# Designing a minibinder against a Methanococcus DUF2124 domain-containing protein

Target sequence: MKKIAEDKGISSQLRHFKAAVSEYGSKSILYSGSKGVCLPFALLNAYAVRTIEEQYFTPDAKLDEISKLNLGSLGYNYSNLDDNTEINPEMLVLMGGLAMPHSKVTTSDVNALIDKISPKKVVGICFSSVFQKQGWDKDIDFDLIIDSQLEPVTVYEK

Starting binder: MSSDEFLDMLRKIFIDALEAYKELQGDKLSEYFKELSKILRSGKKEDFKKFEKKLKSLEEKSQVLQSMVQAMIEAFEQ

A model of the two together, with the target as the first chain:
């Protein structure tokens, strides 16, 4: 992974994510994260690219708990998918909360999700370099990592 | 990191996130986002619990607001 930018603030995270979605030409996005501290940021990034109609979320890289994101007046809400519904999102976004030490999610779980949905791009969004610190950047073929320190925001590209 | 340092960090990053929402929505930003931003600046655990009850009573849910409030309550309980 090669560093390509260093900026400040949550607005920088959103700007880089929006730019990546546009550059990659993504038309559908699946987010996966824990329901803890990182969930508000997954949904904020989804809101920044809200012109993309096909947006989905699954907790903890689970194959059987995928929800569609539906935009309401208070931001995104979940709606359930039928168990037989298959999605083929063009981008998978992995939130850093998945890699936190208390998380039970493994890189094998994430790679099983990747094998099932076959995304064109895999993007990480995290704080405090958690993917690199936990060695996830070695086991997962990220195309981009948007890593926010408290200051600065740092972007890594393959 | 101490529990107080973690709380202060959460306040700061959630305030920044809500400011990003304000920038994206402008005048149409729901008053619930503004209320949480106010609570984040100096609110105590009880203020977050009261706001959580208000959010739970709404017909339309906000995953962003609910997750921020829950994370703050859990941080106070650490």
């Amino acid at each position: 992974m090669k560093k390509i930018a260093e900026d400040k603030g949550i607005s920088s995270q959103l700007r880089h994510f929006k730019a990546a979605v546009s550059e990659y030409g993504s038309k559908s996005i699946l987010y996966s994260g824990s329901k803890g501290v990182c969930l508000p940021f997954a949904l904020l990034n989804a809101y920044a690219v809200r012109t993309i109609e096909e947006q989905y979320f699954t907790p903890d890289a689970k194959l059987d708990e995928i929800s569609k994101l539906n935009l309401g007046s208070l931001g995104y809400n979940y709606s359930n998918l039928d168990d037989n519904t298959e999605i083929n999102p063009e981008m998978l976004v992995l939130m850093g909360g998945l890699a936190m030490p208390h998380s039970k999610v493994t890189t094998s779980d994430v790679n099983a999700l990747i094998d099932k949905i076959s995304p064109k791009k895999v993007v990480g969004i995290c704080f405090s370099s958690v993917f690199q610190k936990q060695g996830w950047d070695k086991d997962i073929d990220f195309d981009l990592i948007i890593d926010s320190q408290l200051e600065p925001v740092t972007v890594y590209e393959k | 990191m101490s529990s107080d340092e973690f709380l202060d960090m959460l306040r700061k990053i959630f305030i920044d996130a809500l400011e990003a929402y304000k920038e994206l929505q402008g005048d149409k930003l729901s008053e619930y986002f503004k209320e949480l931003s106010k609570i984040l600046r100096s609110g105590k655990k009880e203020d977050f619990k009261k706001f959580e009850k208000k959010l739970k009573s709404l017909e339309e849910k906000s995953q962003v607001l609910q997750s921020m409030v829950q994370a703050m309550i859990e941080a106070f309980e650490q």

All structures and binding effects here are computer predictions, not measurements.

## Trial 1

What happens with E23K in the binder's first helix and E60S in a loop?

Prediction: The variant is a poorer predicted binder than the starting design. Binder E23 hydrogen-bonds to target S11, which lysine only grazes. E60 lies against target G72 and S73, hydrogen-bonding to the latter; the shorter serine rests on L74 instead. The lost hydrogen bonds probably explain the decline.

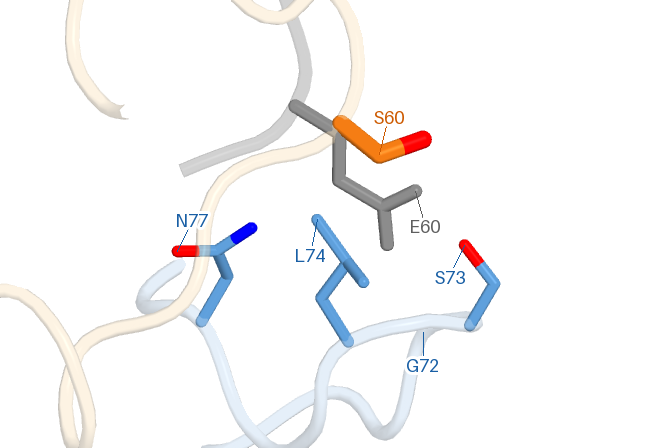
E60S beside target G72, S73 and L74, with the old side chain gray, the new one orange and target residues blue. Only one of the repeated predictions is pictured each time, with dashes for its possible hydrogen bonds; the text follows the consensus of the predictions, so the two can differ.

## Trial 2

How do A17S and L24F, both in the first helix, fare?

Prediction: They underperform the starting design badly in silico. A17 sits against target F41, while serine hardly reaches it, and binder I13 and F14 lose F41 too. F24 keeps leucine's contact with target Y47 and adds a backbone hydrogen bond, but that may be little compensation for disturbed hydrophobic packing.

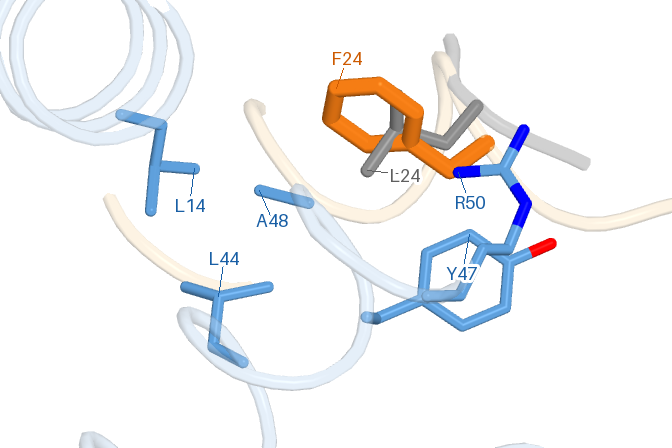
L24F with target L44, Y47 and A48.

## Trial 3

What about F14M in the first helix with V64A in the last?

Prediction: This is a poorer predicted binder. The ring of F14 covers target V37, P40 and F41, whereas methionine misses V37. Trimming V64 to alanine leaves only a faint touch on target L43. Both mutations remove nonpolar bulk, a plausible cause.

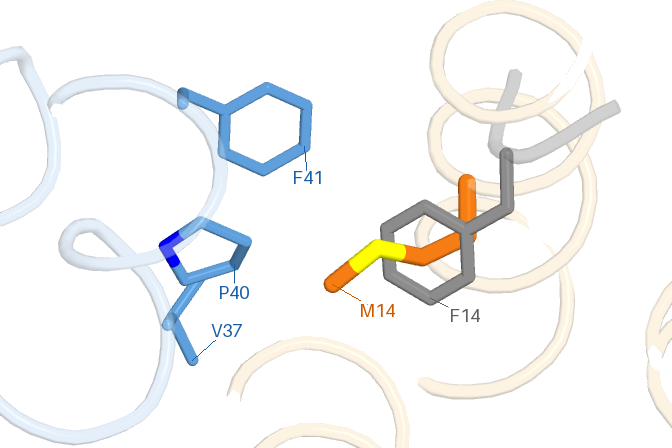
F14M with target V37, P40 and F41.

## Trial 4

Suppose V64A comes with L10F in the first helix and F33I in the second?

Prediction: In silico, the combination underperforms by a wide margin. Binder positions 10 and 64 still meet target V37 and L43, respectively, but I33 lacks the phenylalanine's contact with target L74. Binder E60 and S62 also lose hydrogen bonds to the backbone of target S73 and L74, suggesting a looser hold on that loop.

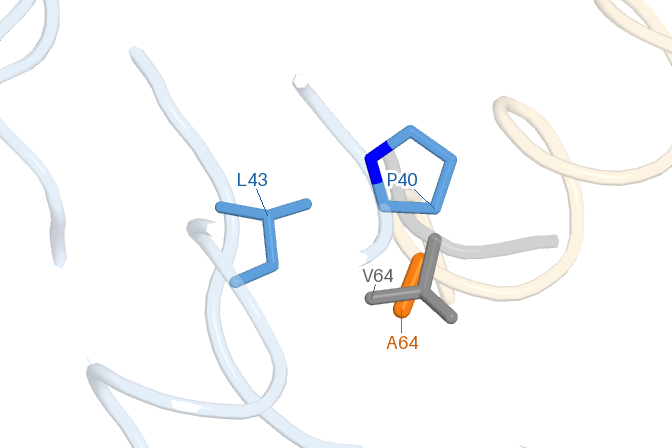
V64A with target P40 and L43.

## Trial 5

Where do I13M and Y21L in the first helix, plus S67R in the last, lead?

Prediction: The variant performs about as well in silico as the starting design, which stays. The longer M13 extends from target F41 to F127 and L150, and R67 adds target Y78 to serine's L39 and P40. However, L21 keeps target L44 while losing Y47, and binder E60 loosens from S73. Gains and losses may cancel.

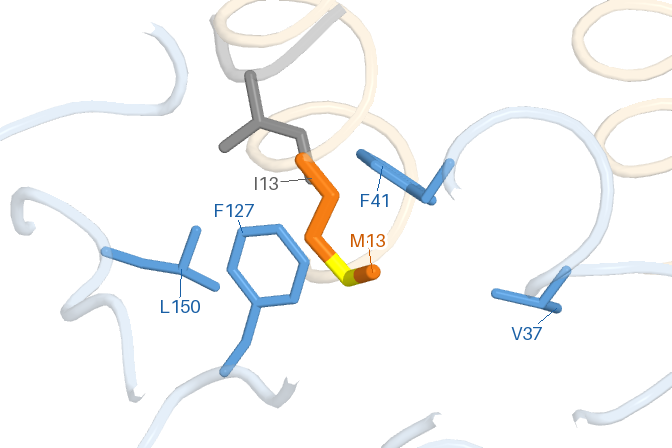
I13M with target F41, F127 and L150.

## Trial 6

What follows from S30A in the second helix and K61Y in a loop?

Prediction: The result is a poorer predicted binder. S30 merely brushes target L74, and alanine has no stable contact; position 61 skims target L74 and N77 as either residue. These contacts explain little, so the cost may be indirect: binder Y21, F33 and E60 all lose interactions.

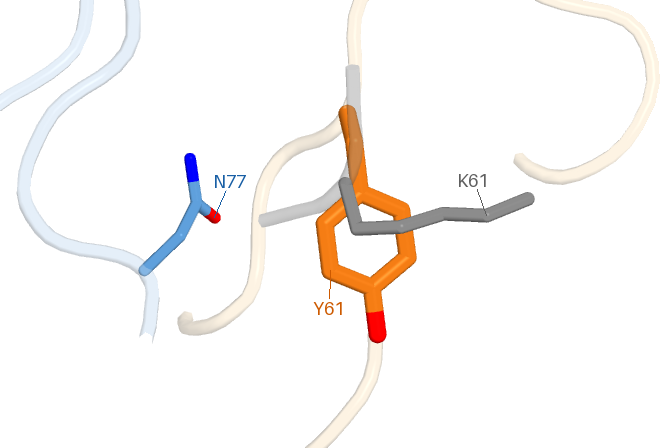
K61Y near target N77.

## Trial 7

How does the binder respond to E60G in the loop, with S67P and M68L in the last helix?

Prediction: It underperforms severely in silico, and no reliable bound arrangement emerges. Glycine removes the side chain that engages target S73. Proline could distort the helix where S67 meets target L39 and P40, and branched leucine may fit P40 differently from methionine. The blame cannot be divided.

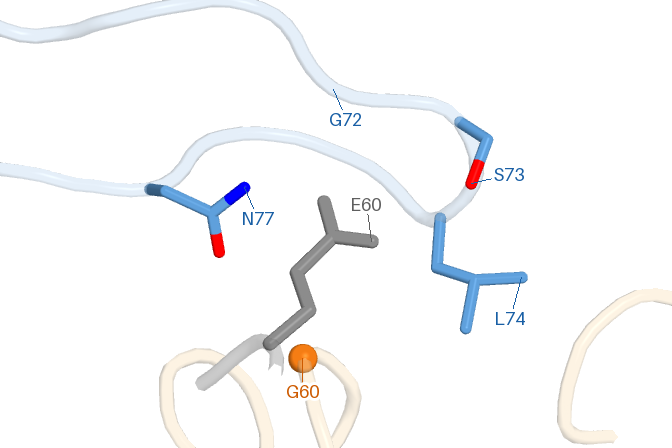
E60G with target G72, S73 and L74.

## Trial 8

What if I13M is paired with Q63E in the last helix?

Prediction: The pair makes a better predicted binder and becomes the best design so far. M13 again reaches beyond target F41 to F127 and L150, a hydrophobic patch that seems to suit a long, flexible side chain. E63 keeps glutamine's contact with target Y78 and adds N77, while binder V64 gains P40. Either mutation could be responsible.

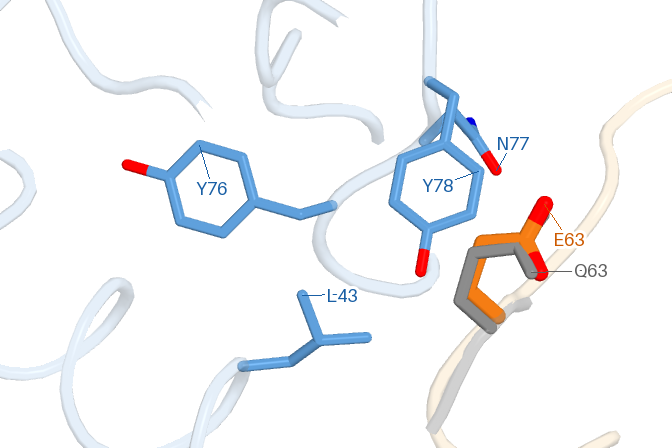
Q63E with target N77 and Y78.

## Trial 9

On this new background, what do F14H and Q25I in the first helix and S67T in the last do?

Prediction: They are level in silico with the best design so far and are not kept. The binder shifts on the target. H14 retains target F41 but loses P40, and I25 trades glutamine's packing and hydrogen bond with target Y47 for contact with L74. T67, like serine, meets L39 and P40. New contacts from binder F6 to target V37 and M100 may offset the losses.

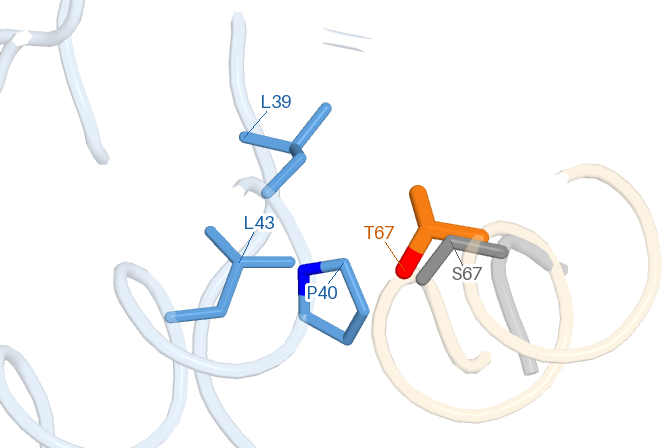
S67T with target L39, P40 and L43.

## Trial 10

And if F14H comes with its helix neighbors L10F and A17V?

Prediction: We get a much poorer predicted binder, whose placement is uncertain. The original residues face target V37, P40 and F41. Since F14H was tolerated in trial 9, crowding by the larger F10 and V17 is a reasonable suspicion, though unproven.

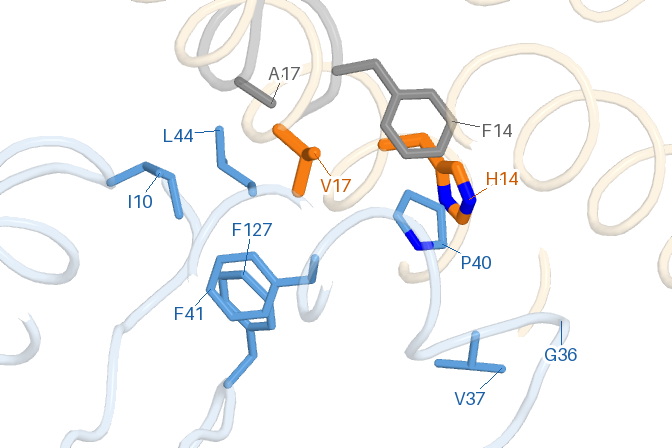
A17V and F14H with target I10, P40, F41 and L44.

## Trial 11

What comes of F33W in the second helix with the loop mutations L58E and E60D?

Prediction: The variant falls far short of the best design so far in silico. The binder moves, with bulky W33 on target L44 instead of L74. E58 brings a charge against nonpolar L74, which leucine only grazed. The shorter D60 still hydrogen-bonds to target S73, but no longer to its backbone. Binder A20 and Y21 lose L44, so the rearrangement may be the main cost.

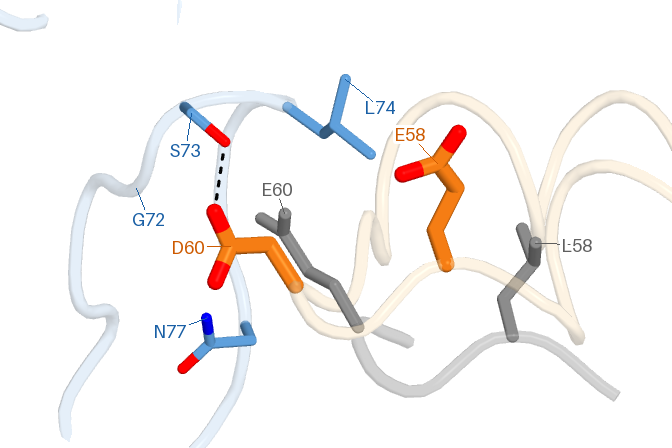
E60D and L58E with target G72, S73 and L74.

## Trial 12

How does F14W in the first helix combine with M68A in the last?

Prediction: Together they give a far poorer predicted binder, with no dependable model of the complex. F14 and M68 both rest on target P40, and F14 also on F41. Tryptophan may be too large there, and alanine may leave a gap.

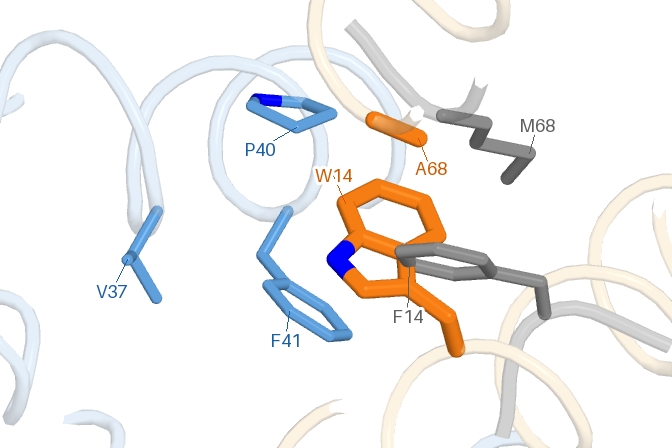
F14W and M68A with target V37, P40 and F41.

## Trial 13

What is the effect of A17R, Y21R and L24M along the first helix?

Prediction: They underperform heavily in silico, leaving the binder's position unresolved. A17 lies close to target I10, F41 and L44, Y21 rests on L44 and Y47, and L24 on Y47 and A48. Long, charged arginines probably suit this greasy surface badly; the milder L24M cannot be judged separately.

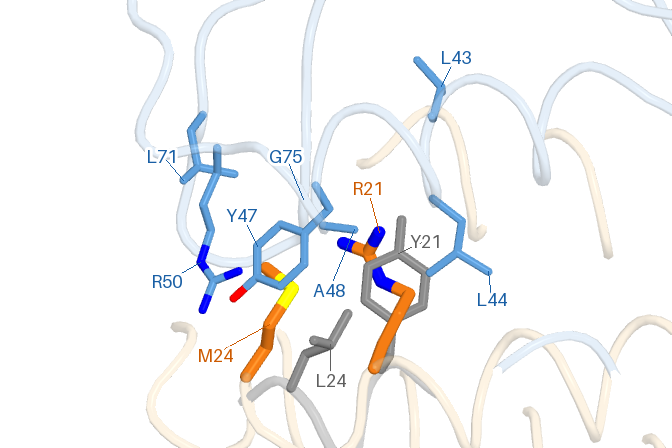
L24M and Y21R, laid onto the earlier design's pose, with target L44, Y47 and A48.

## Trial 14

What about L7I, K12R and Q25I, also in the first helix?

Prediction: This set outperforms the best design so far in silico and replaces it. Position 7 has no lasting target contact either way. K12's salt bridge with target E151 gives way to R12 lying along L150 and V153. I25 again leaves target Y47 for L74, and binder F6 gains V37 and M100. Broader packing may outweigh the lost polar bonds, though no mutation is isolated.

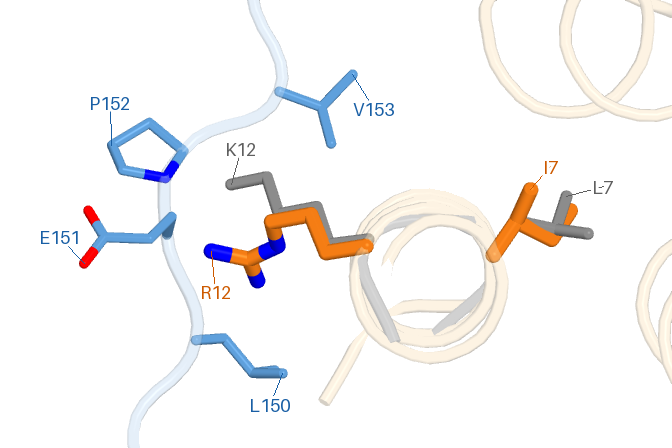
K12R and L7I, with the old binder laid onto the new pose, near target L150, E151 and V153.

## Trial 15

From here, how do Y21H in the first helix and F33I in the second perform?

Prediction: The variant is neither a better nor a poorer predicted binder, and is set aside. Y21 now touches target L44 and L74 and hydrogen-bonds to the L74 backbone; the smaller histidine keeps only L44. Binder I25 switches from L74 to Y47, perhaps compensating. Position 33 is off the interface with either residue.

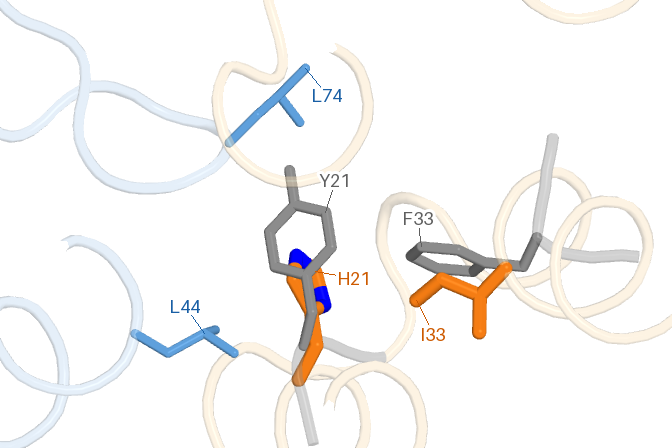
Y21H and F33I with target L44 and L74.

## Trial 16

What results from F6Y in the first helix, K61P in the loop and M68Q in the last helix?

Prediction: A much poorer predicted binder results. F6 nestles against target V37 and M100, whereas the more polar tyrosine scarcely touches V37. Q68 keeps target P40 but offers it an amide. P61 engages target N77 more closely than lysine, including a backbone hydrogen bond, yet binder R12 loses L150 and Y21 loses L74. Added polarity or a stiffer loop could be responsible.

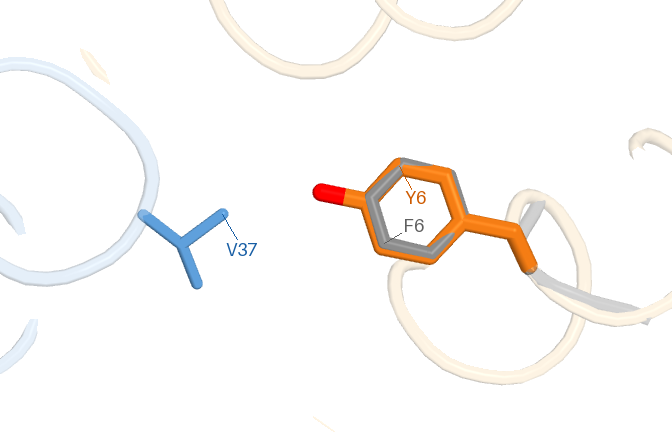
F6Y near target V37, with the old binder laid onto the new pose.

## Trial 17

What happens when Y21H is combined with K61P?

Prediction: In silico, this pair underperforms greatly. H21 again keeps only target L44, and P61, like lysine, just skims target L74 and N77. Farther away, binder F6 loses V37 and M100, and R12 loses L150. Because Y21H was tolerated in trial 15 and both K61P variants fare badly, proline's constraint on the loop is the likelier cause.

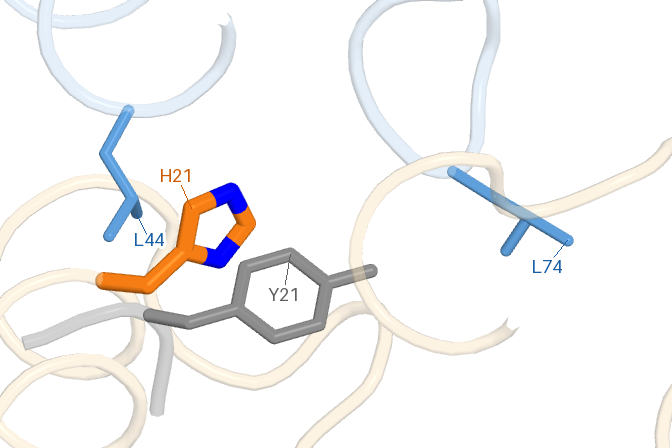
Y21H with target L44 and L74.

## What the target wants

The best design overall comes from trial 14. It carries L7I, K12R, I13M, Q25I and Q63E, and is a far better predicted binder than the start, with a confidently modelled interface.

Final binder: MSSDEFIDMLRRMFIDALEAYKELIGDKLSEYFKELSKILRSGKKEDFKKFEKKLKSLEEKSEVLQSMVQAMIEAFEQ

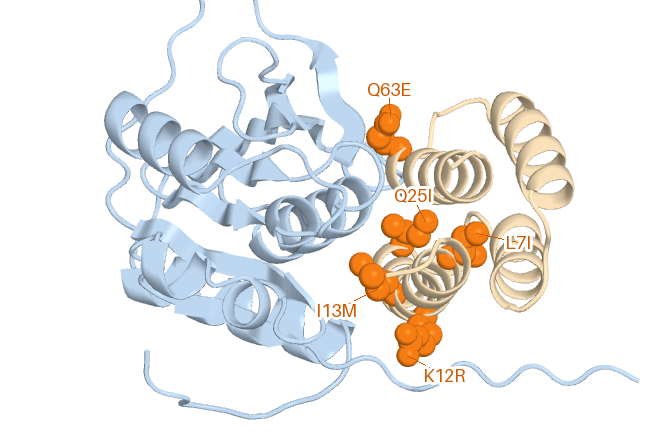
The final complex, with the target pale blue, the binder pale orange and side chains that differ from the start as orange spheres.

The predictions favor a largely hydrophobic first helix: binder F6 and L10 on target V37, long M13 across F41, F127 and L150, F14 on P40 and F41, and small A17 beside F41. Binder R12 lies along target L150 and V153. Further on, a ring at binder position 21 meets target L44, while nonpolar L24 and I25 cover Y47 and L74, respectively.

They also favor glutamate at binder position 60, long enough to hydrogen-bond to target S73 and its backbone. In the last helix, E63 meets target N77 and Y78, nonpolar V64 covers L43 and L44, and S67 and M68 rest on P40.

Since mutations always come in groups, the warnings are inferences. The predictions argue against shortening binder positions 60, 64 or 68, enlarging 10 or 17, placing arginine at 17 or 21, adding polarity at 6 or 68, and putting proline at 61 or 67.